# Fitting a nanobody to ribosomal protein bS6

The surface this nanobody covers on small ribosomal subunit protein bS6, from Caminibacter mediatlanticus, consists largely of β-strands. They display nonpolar side chains among charged ones and are bordered by a loop and a helical stretch.

Target sequence: MSLRHYETMVIVKPTLTDEEKEAIIDNIKKVISDFKGEVVAVDNIGVRELAYPIEKFERGHYYIIYYKAPAEAVIELERQLRYNEEVLRFMTVKYETKKDIKRWEEMAKNV

Starting nanobody: QVQLVESGGGLVQAGGSLKVSCAASGRTVSDLIIAWFRQAPGKEREFVSGIIRGILILYADSVKGRFTISRDNTKNTVSLQMDSLKPEDTAVYYCAAARYVGHRRYSPEGYDYWGQGTQVTVSS

Predicted starting complex, target first:
């Protein structure tokens, strides 16, 4: 199965403990690895202001996850993120062209 | 291709307010990482504020609390409301965009598309 290059931005509640945030990230890694994918980098951006309130939170803790995975991994990951009460928002971008994939590799390597 | 056009620059007294806008075409602003940079004479471009994919807001420490970034999806624009302006805010303000931004989100090198810039001058 061909692995595709993805970026998923995940915003979690800013009130989570470090252990709770680690558990969310570890679960993301587990889902991806269960589909024989690989998380290449985790960019921990930190707590930032939201452009609009989500569930009455005006701020969120932001991660960008760079990973390679089959499409079915992304489907399952987004399903789990959708039902995780601690996740305020997520967005996934697929990198498709050779030019974009090279850019993805550069960004992930320099996290 | 993404095209960016800034507007709204001008001359304002210290303590005053000004709004600069960036109109994007070619892609919706919610699909992009949009940032404002500024460049004072003799200095490098510096990050001011940004919006990642229409949700995540970033501010440089020097403008936090005084500047507010916002977007209007109907007009496909990103605007920067600048309040409590200081002479140190005098610069050419540039709108920049990227489809993908990693660790270089605070650096000009992280952005692929640039507007022409709009001059903001704050008199004492």
């Amino acid at each position: 199965m061909s692995l595709r290059h993805y970026e998923t931005m995940v915003i979690v509640k800013p009130t989570l403990t470090d252990e709770e945030k680690e558990a969310i990230i570890d679960n993301i890694k587990k889902v991806i690895s269960d589909f024989k994918g690989e998380v290449v980098a985790v960019d921990n951006i930190g707590v930032r202001e939201l452009a609009y309130p989500i569930e009455k939170f005006e701020r969120g803790h932001y991660y960008i996850i760079y990973y390679k995975a089959p499409a079915e991994a992304v489907i399952e990951l987004e399903r789990q993120l959708r039902y995780n009460e601690e996740v305020l928002r997520f967005m996934t971008v697929k990198y498709e062209t050779k030019k974009d994939i090279k850019r993805w590799e550069e960004m992930a390597k320099n996290v | 291709q993404v095209q960016l056009v800034e507007s709204g620059g001008g001359l304002v007294q210290a303590g005053g307010s000004l709004k600069v806008s960036c109109a994007a075409s070619g892609r919706t602003v919610s699909d992009l990482i949009i940032a404002w940079f500024r460049q004072a004479p003799g200095k490098e471009r510096e990050f001011v504020s940004g919006i990642i994919r229409g949700i995540l807001i970033l501010y440089a420490d020097s403008v936090k609390g005084r500047f507010t970034i916002s977007r209007d999806n109907t007009k496909n624009t990103v605007s920067l409301q600048m309040d409590s302006l200081k002479p140190e805010d005098t610069a050419v303000y540039y709108c920049a965009a990227a489809r993908y931004v990693g660790h270089r989100r605070y650096s000009p090198e992280g952005y692929d598309y640039w507007g022409q810039g709009t001059q903001v001058t704050v008199s004492s």

Residues are numbered sequentially along each chain, not by an antibody scheme. Every structure and every effect on binding here comes from computation, not experiment. Each trial makes substitutions in the parent, the best design so far, and is judged against it.

## The CDR loops across the target's strands

Which tag fits the nanobody with G54Q and Y100R: better, worse or tie? Worse, by a large predicted margin. In the parent, binder Y100 rests against target V93, Y95, D100 and M107 and hydrogen-bonds to that aspartate, while binder G54 only grazes target A51 and Y52. The variant cannot be placed reliably on the target. Arginine may be a poor replacement for a ring in this largely nonpolar patch, but the two substitutions are not separated.

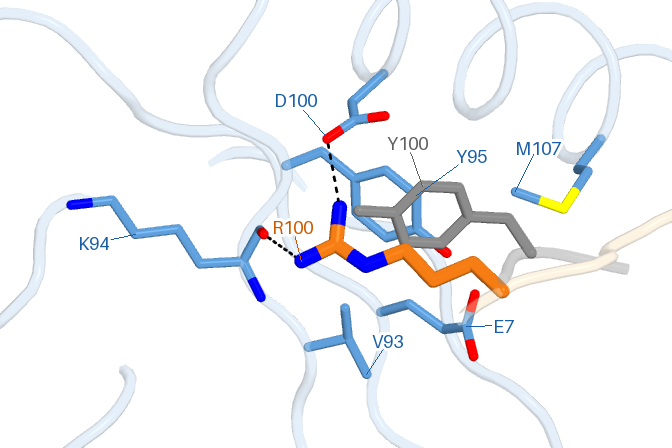
Y100R near target V93, Y95, D100 and M107, with the old side chain gray, the new one orange and target residues blue. Dashes in these pictures mark polar contacts in a single prediction; the text follows the consensus of the predictions, so the two can differ.

True or false: I57L changes binding very little? False; predicted binding improves, and this variant becomes the parent. Both residues make a backbone-to-backbone hydrogen bond with target E49 and lie against target E49, L50 and A51, so the contacts do not explain the gain. Leucine branches farther from the backbone and may simply fit this strand edge more comfortably.

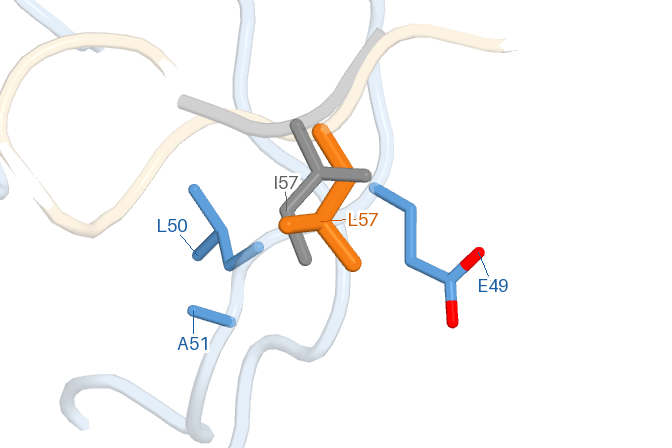
I57L beside target E49, L50 and A51.

What is the call on I51A with E109Y: keep, cut or indifferent? Cut; modelled binding worsens sharply. Binder I51 only brushes target A51, and binder E109 has no lasting contact, yet the variant finds no dependable binding position. Such sparse contacts cannot account for the loss, although I51 might help support CDR2 from within the nanobody.

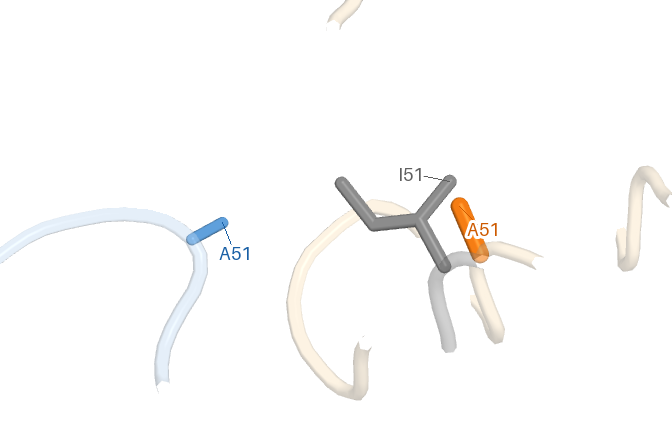
The binder's I51A substitution beside target A51.

Is a variant with Y100K, V101I and G102I expected to keep, gain or lose binding? It is likely to lose a great deal. Next to the ring of binder Y100, V101 touches target I64 and hydrogen-bonds through its backbone to target Y66, while G102 skims target Y66 and M107. No convincing complex emerges after the change. Removing the ring and enlarging its neighbours could each disturb this close-fitting part of CDR3.

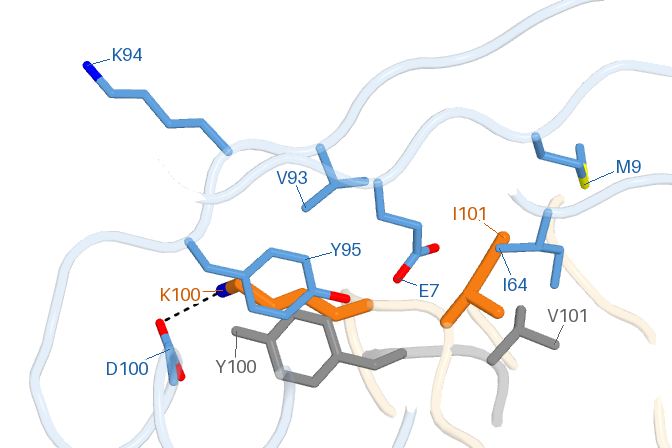
Y100K and V101I among target M9, I64, V93, Y95 and D100.

Does binding get worse or better with S30I and L57Y? Much worse, according to the prediction. Binder S30 lies at the fringe of target M91, whereas L57 holds the strand edge at target E49. The variant's placement is uncertain. Tyrosine may be too bulky for the leucine's site, though S30I could also contribute.

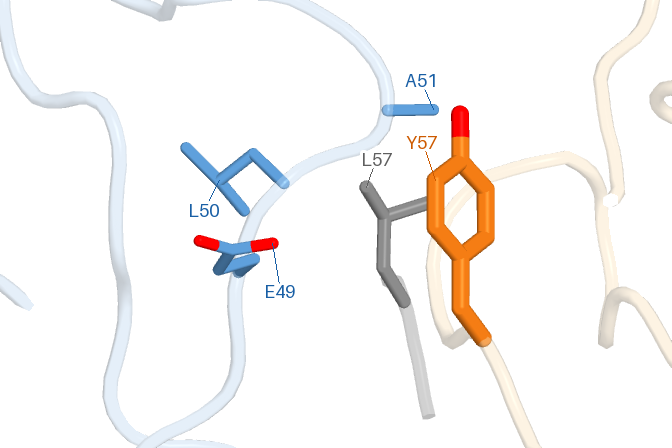
L57Y alongside target E49, L50 and A51.

Should R53Q be tagged better, worse or tie? Worse, with a steep computed drop. Binder R53 forms a salt bridge with target E7 and leans on target M9 and M91; with glutamine, no reliable arrangement appears. This substitution stands alone, so the loss belongs to position 53. Glutamine is shorter and neutral, which suggests that the site needs arginine's charge, its reach across the methionines, or both.

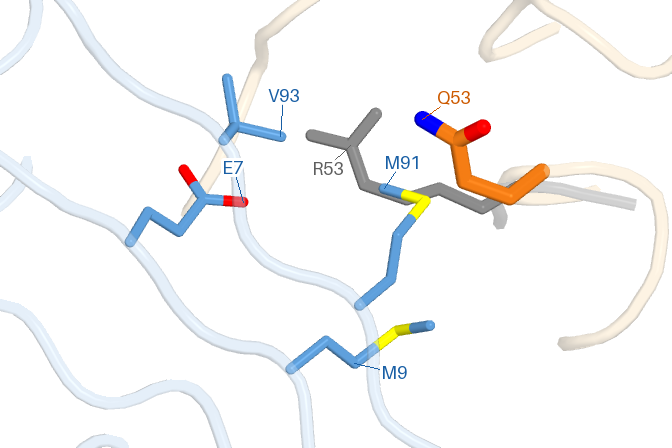
R53Q with target E7, M9, M91 and V93.

True or false: I55S with L56W leaves binding nearly unchanged? False; predicted binding deteriorates greatly. Binder I55 nestles against target I11 and Y52 and shares a backbone hydrogen bond with target A51, while binder L56 meets target R48 and Y62. The variant has no well-defined fit. Serine gives up nonpolar surface and tryptophan demands extra room, and either might unsettle CDR2.

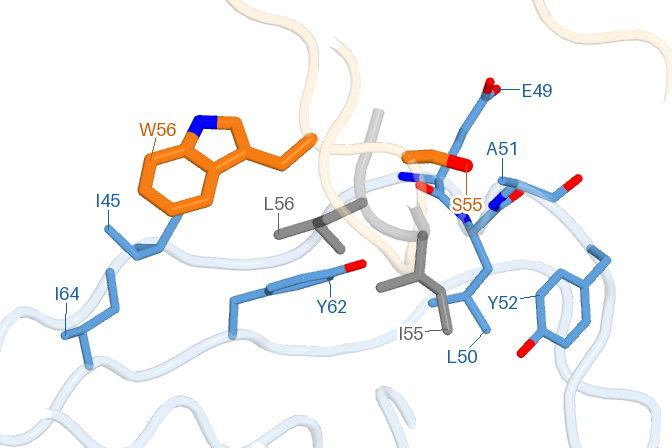
I55S and L56W near target I45, A51, Y52 and Y62.

## Around target R48 and R103

Keep, cut or indifferent for L58F, E109D and D112A together? Cut; binding is predicted to be far weaker. Binder D112 loses its salt bridge to target R103, which the new D109 scarcely reaches. Binder F58 makes less contact with target R48 than leucine does, and binder R105 now sits near that same positive residue. Lost attraction and added repulsion plausibly combine, although this trial isolates neither.

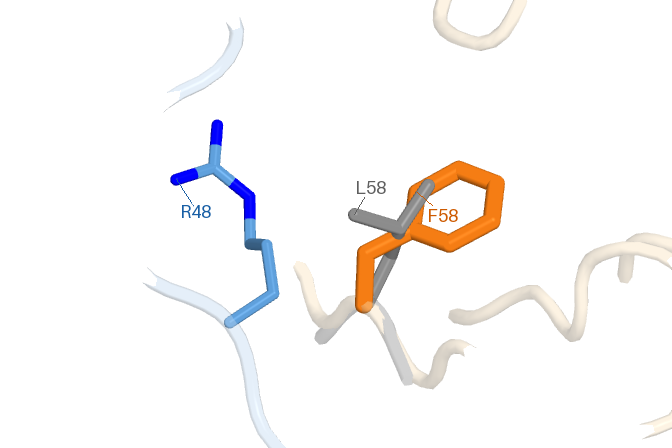
L58F next to target R48.

Would L58F alone be expected to keep, gain or lose binding? It is likely to keep about the same binding, and the parent stays as it is. Close contact with target R48 again fades to a light touch, apparently at little cost. The previous loss therefore seems to require E109D, D112A or both, with the broken salt bridge a reasonable suspect.

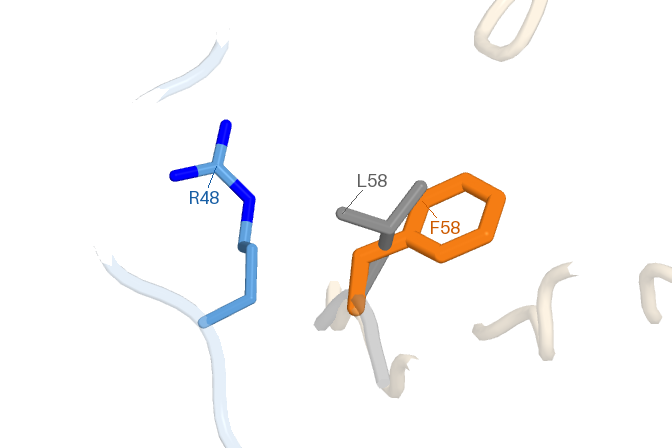
The L58F substitution and target R48.

Do I51P, R53Y and D112Y make binding worse or better? Most likely far worse. The parent's salt bridges from binder R53 to target E7 and from binder D112 to target R103 cannot form with tyrosines, and no trustworthy complex is obtained. Proline may also distort the start of CDR2. The result agrees with R53Q without showing what each substitution costs.

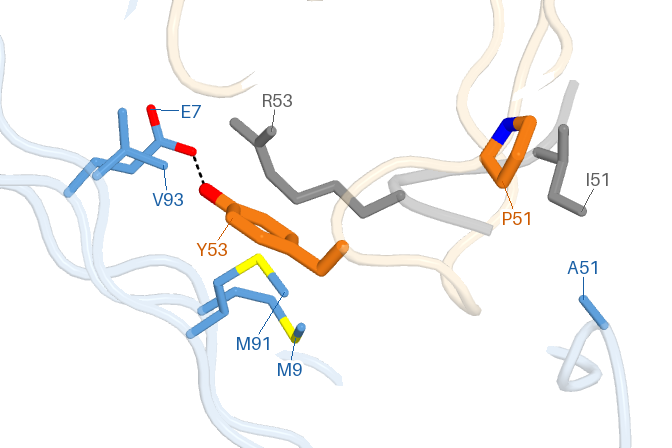
R53Y and I51P near target E7, M9, A51 and M91.

Better, worse or tie for L57R, R105H and D112N? Worse, and the modelled loss is large. In the parent, binder R105 pairs with target D43 and rests on target I45, while binder D112 pairs with target R103. Mostly neutral histidine and neutral asparagine would weaken both attractions, and arginine puts a charge where binder L57 meets target L50 and A51. With no settled position for the variant, these explanations remain inferences.

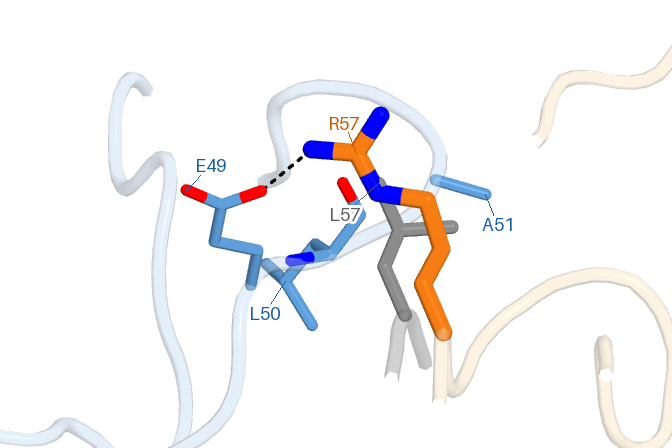
L57R beside target E49, L50 and A51.

## CDR2 along the strand edge

True or false: I52Y, I55V and L57T together have little effect? False; computed binding falls steeply. Binder I52 contacts target Y62, while binder I55 and L57 hydrogen-bond to the backbone of target A51 and E49, respectively. The variant cannot be positioned with confidence. Its backbone could still offer those bonds, so the trouble may lie in smaller side chains at 55 and 57 or crowding at 52.

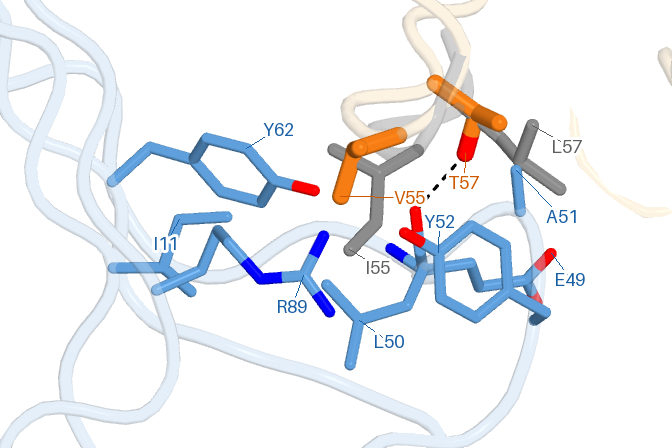
I55V and L57T with target I11, E49, A51 and Y52.

What is the verdict on I52M with L57F: keep, cut or indifferent? Cut; expected binding is much poorer. The parent's contacts, binder I52 with target Y62 and binder L57 with target E49 through A51, give way to an uncertain arrangement. Both replacements are hydrophobic, suggesting that shape matters here as well as nonpolar character.

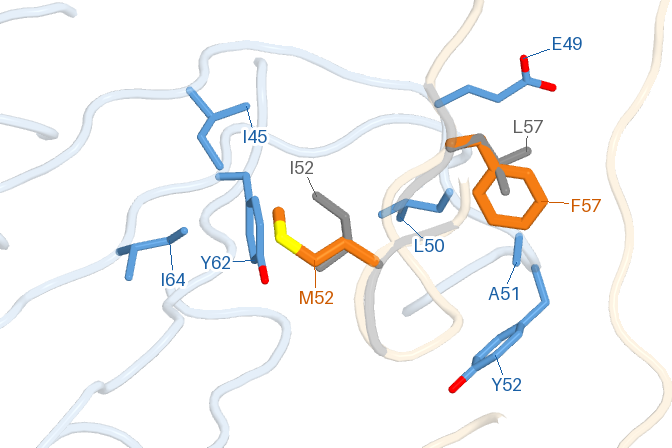
L57F and I52M, with the variant overlaid on the parent's pose, near target E49, L50, A51 and Y62.

Should we expect I55V, L57F and L58E to keep, gain or lose binding? A heavy loss is predicted. These binder positions cover target I11, Y52 and the stretch from R48 to A51, and the variant shows no dependable fit. Glutamate could in principle pair with target R48, but any such benefit does not rescue a combination that shortens residue 55 and enlarges residue 57.

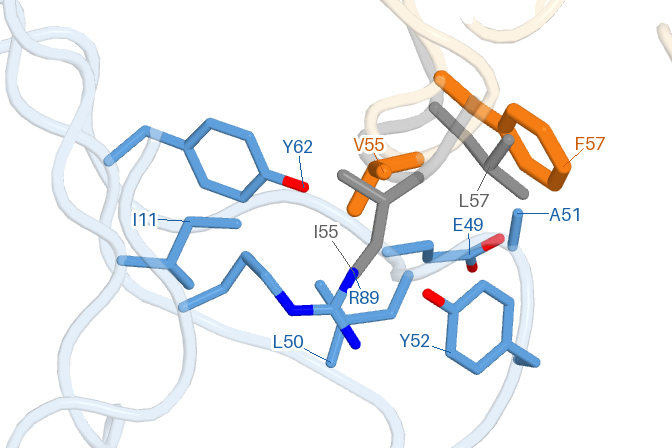
I55V and L57F among target I11, E49, L50, A51 and Y52.

Is binding worse or better after I52T, I55N and L56Q? Far worse, most likely. These hydrophobic binder residues, which between them cover target I11, R48, Y52 and Y62, all turn polar, and no clear binding mode remains. Polar groups are costly to bury without hydrogen-bond partners, which probably makes this combination unsuitable.

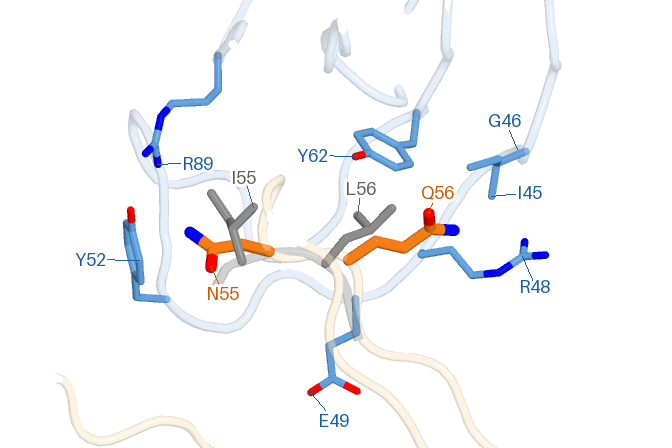
I55N and L56Q, with the variant superimposed on the parent's pose, near target R48, Y52, Y62 and R89.

Which tag does L57F earn by itself: better, worse or tie? Worse, by a wide computed margin. Leucine lies along target E49, L50 and A51, whereas phenylalanine leaves the complex poorly defined. This substitution could thus suffice to explain both earlier losses that include it, though its companions are not cleared. A rigid ring may interfere with the close approach needed for backbone pairing.

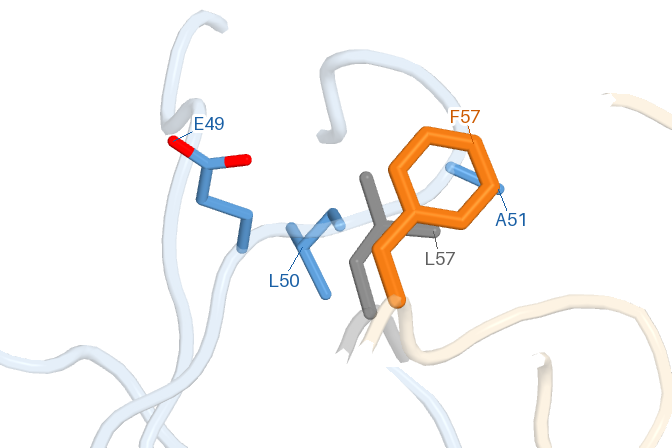
L57F alongside target E49, L50 and A51.

## CDR1 and the surroundings of target Y62

True or false: V29T with I34M hardly alters binding? False; modelled binding improves, and both join L57 in the new parent. Neither position touches the target steadily, before or after. Elsewhere, the backbone of binder I55 gains a hydrogen bond to target Y62. Binder R71 and V101 lose contact with target Y52 and I64, respectively, and binder R99 loses its salt bridge to target D100. This exchange does not obviously explain the gain, which may reflect an indirect adjustment of the loops by either substitution.

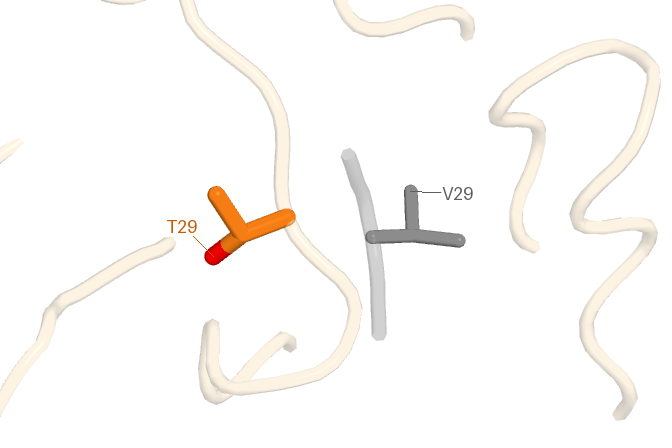
V29T, with the earlier binder overlaid on the new pose and no target residue near enough to draw.

Keep, cut or indifferent for G54D, L56I and E109S? Keep; predicted binding improves, and all three are carried forward. Binder I56 retains leucine's contacts with target R48 and Y62 and adds target I11, though its backbone hydrogen bond to Y62 disappears. Binder D54 still only grazes target A51 and Y52, and S109 has no steady partner. Meanwhile, binder I52 gains contact with target Y62, binder R53 leaves target M9, and binder I55 leaves target L50 and Y52. A better nonpolar fit around target I11 and Y62 is plausible, but no single substitution can take the credit.

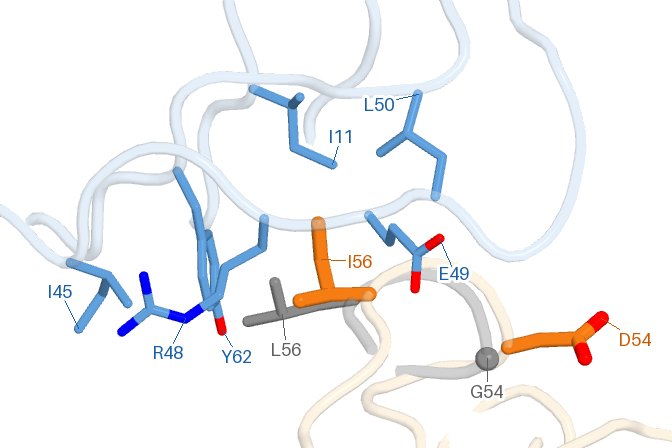
L56I and G54D near target I11, R48, L50 and Y62.

## The whole interface

The best design carries V29T, I34M, G54D, L56I, I57L and E109S. Its predicted binding is far better than the starting nanobody's, and its interface is modelled with moderate confidence.

Final nanobody: QVQLVESGGGLVQAGGSLKVSCAASGRTTSDLIMAWFRQAPGKEREFVSGIIRDIILLYADSVKGRFTISRDNTKNTVSLQMDSLKPEDTAVYYCAAARYVGHRRYSPSGYDYWGQGTQVTVSS

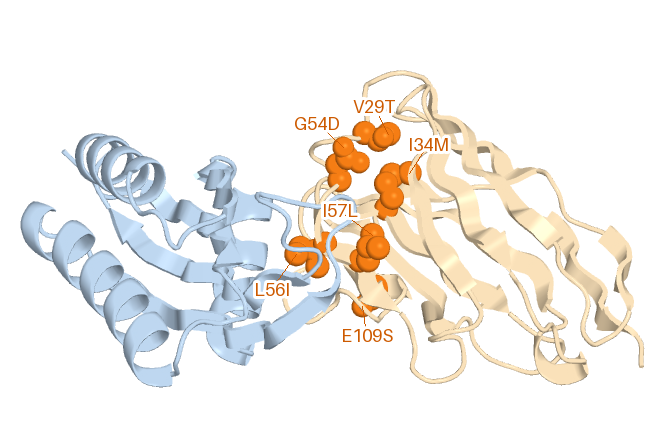
The final complex, with the target pale blue, the binder pale orange and side chains that differ from the start as orange spheres.

The predictions favor a CDR2 with branched aliphatic side chains. Binder I52, I55 and I56 cover the patch around target I11 and Y62, while the backbones of binder I55 and L57 pair with target A51 and E49. At position 57, leucine is preferred to isoleucine, and phenylalanine fares far worse. Position 58 accepts either leucine or phenylalanine.

They also favor complementary charges, most clearly binder R53 against target E7. In CDR3 of the final model, R104, R105 and D112 pair with target E106, D43 and R103, respectively, and the ring of binder Y100 covers target V93, Y95 and M107. Support for these CDR3 residues is less direct, since R104 is never varied and the others change only in combinations.

The computed results argue against putting a ring at 57, replacing the arginine at 53, making the hydrophobic CDR2 residues polar, or adopting combinations that remove Y100 or D112. They favor preserving these anchors, together with the T29 and M34 pair in CDR1, which appears to help without steadily touching the target.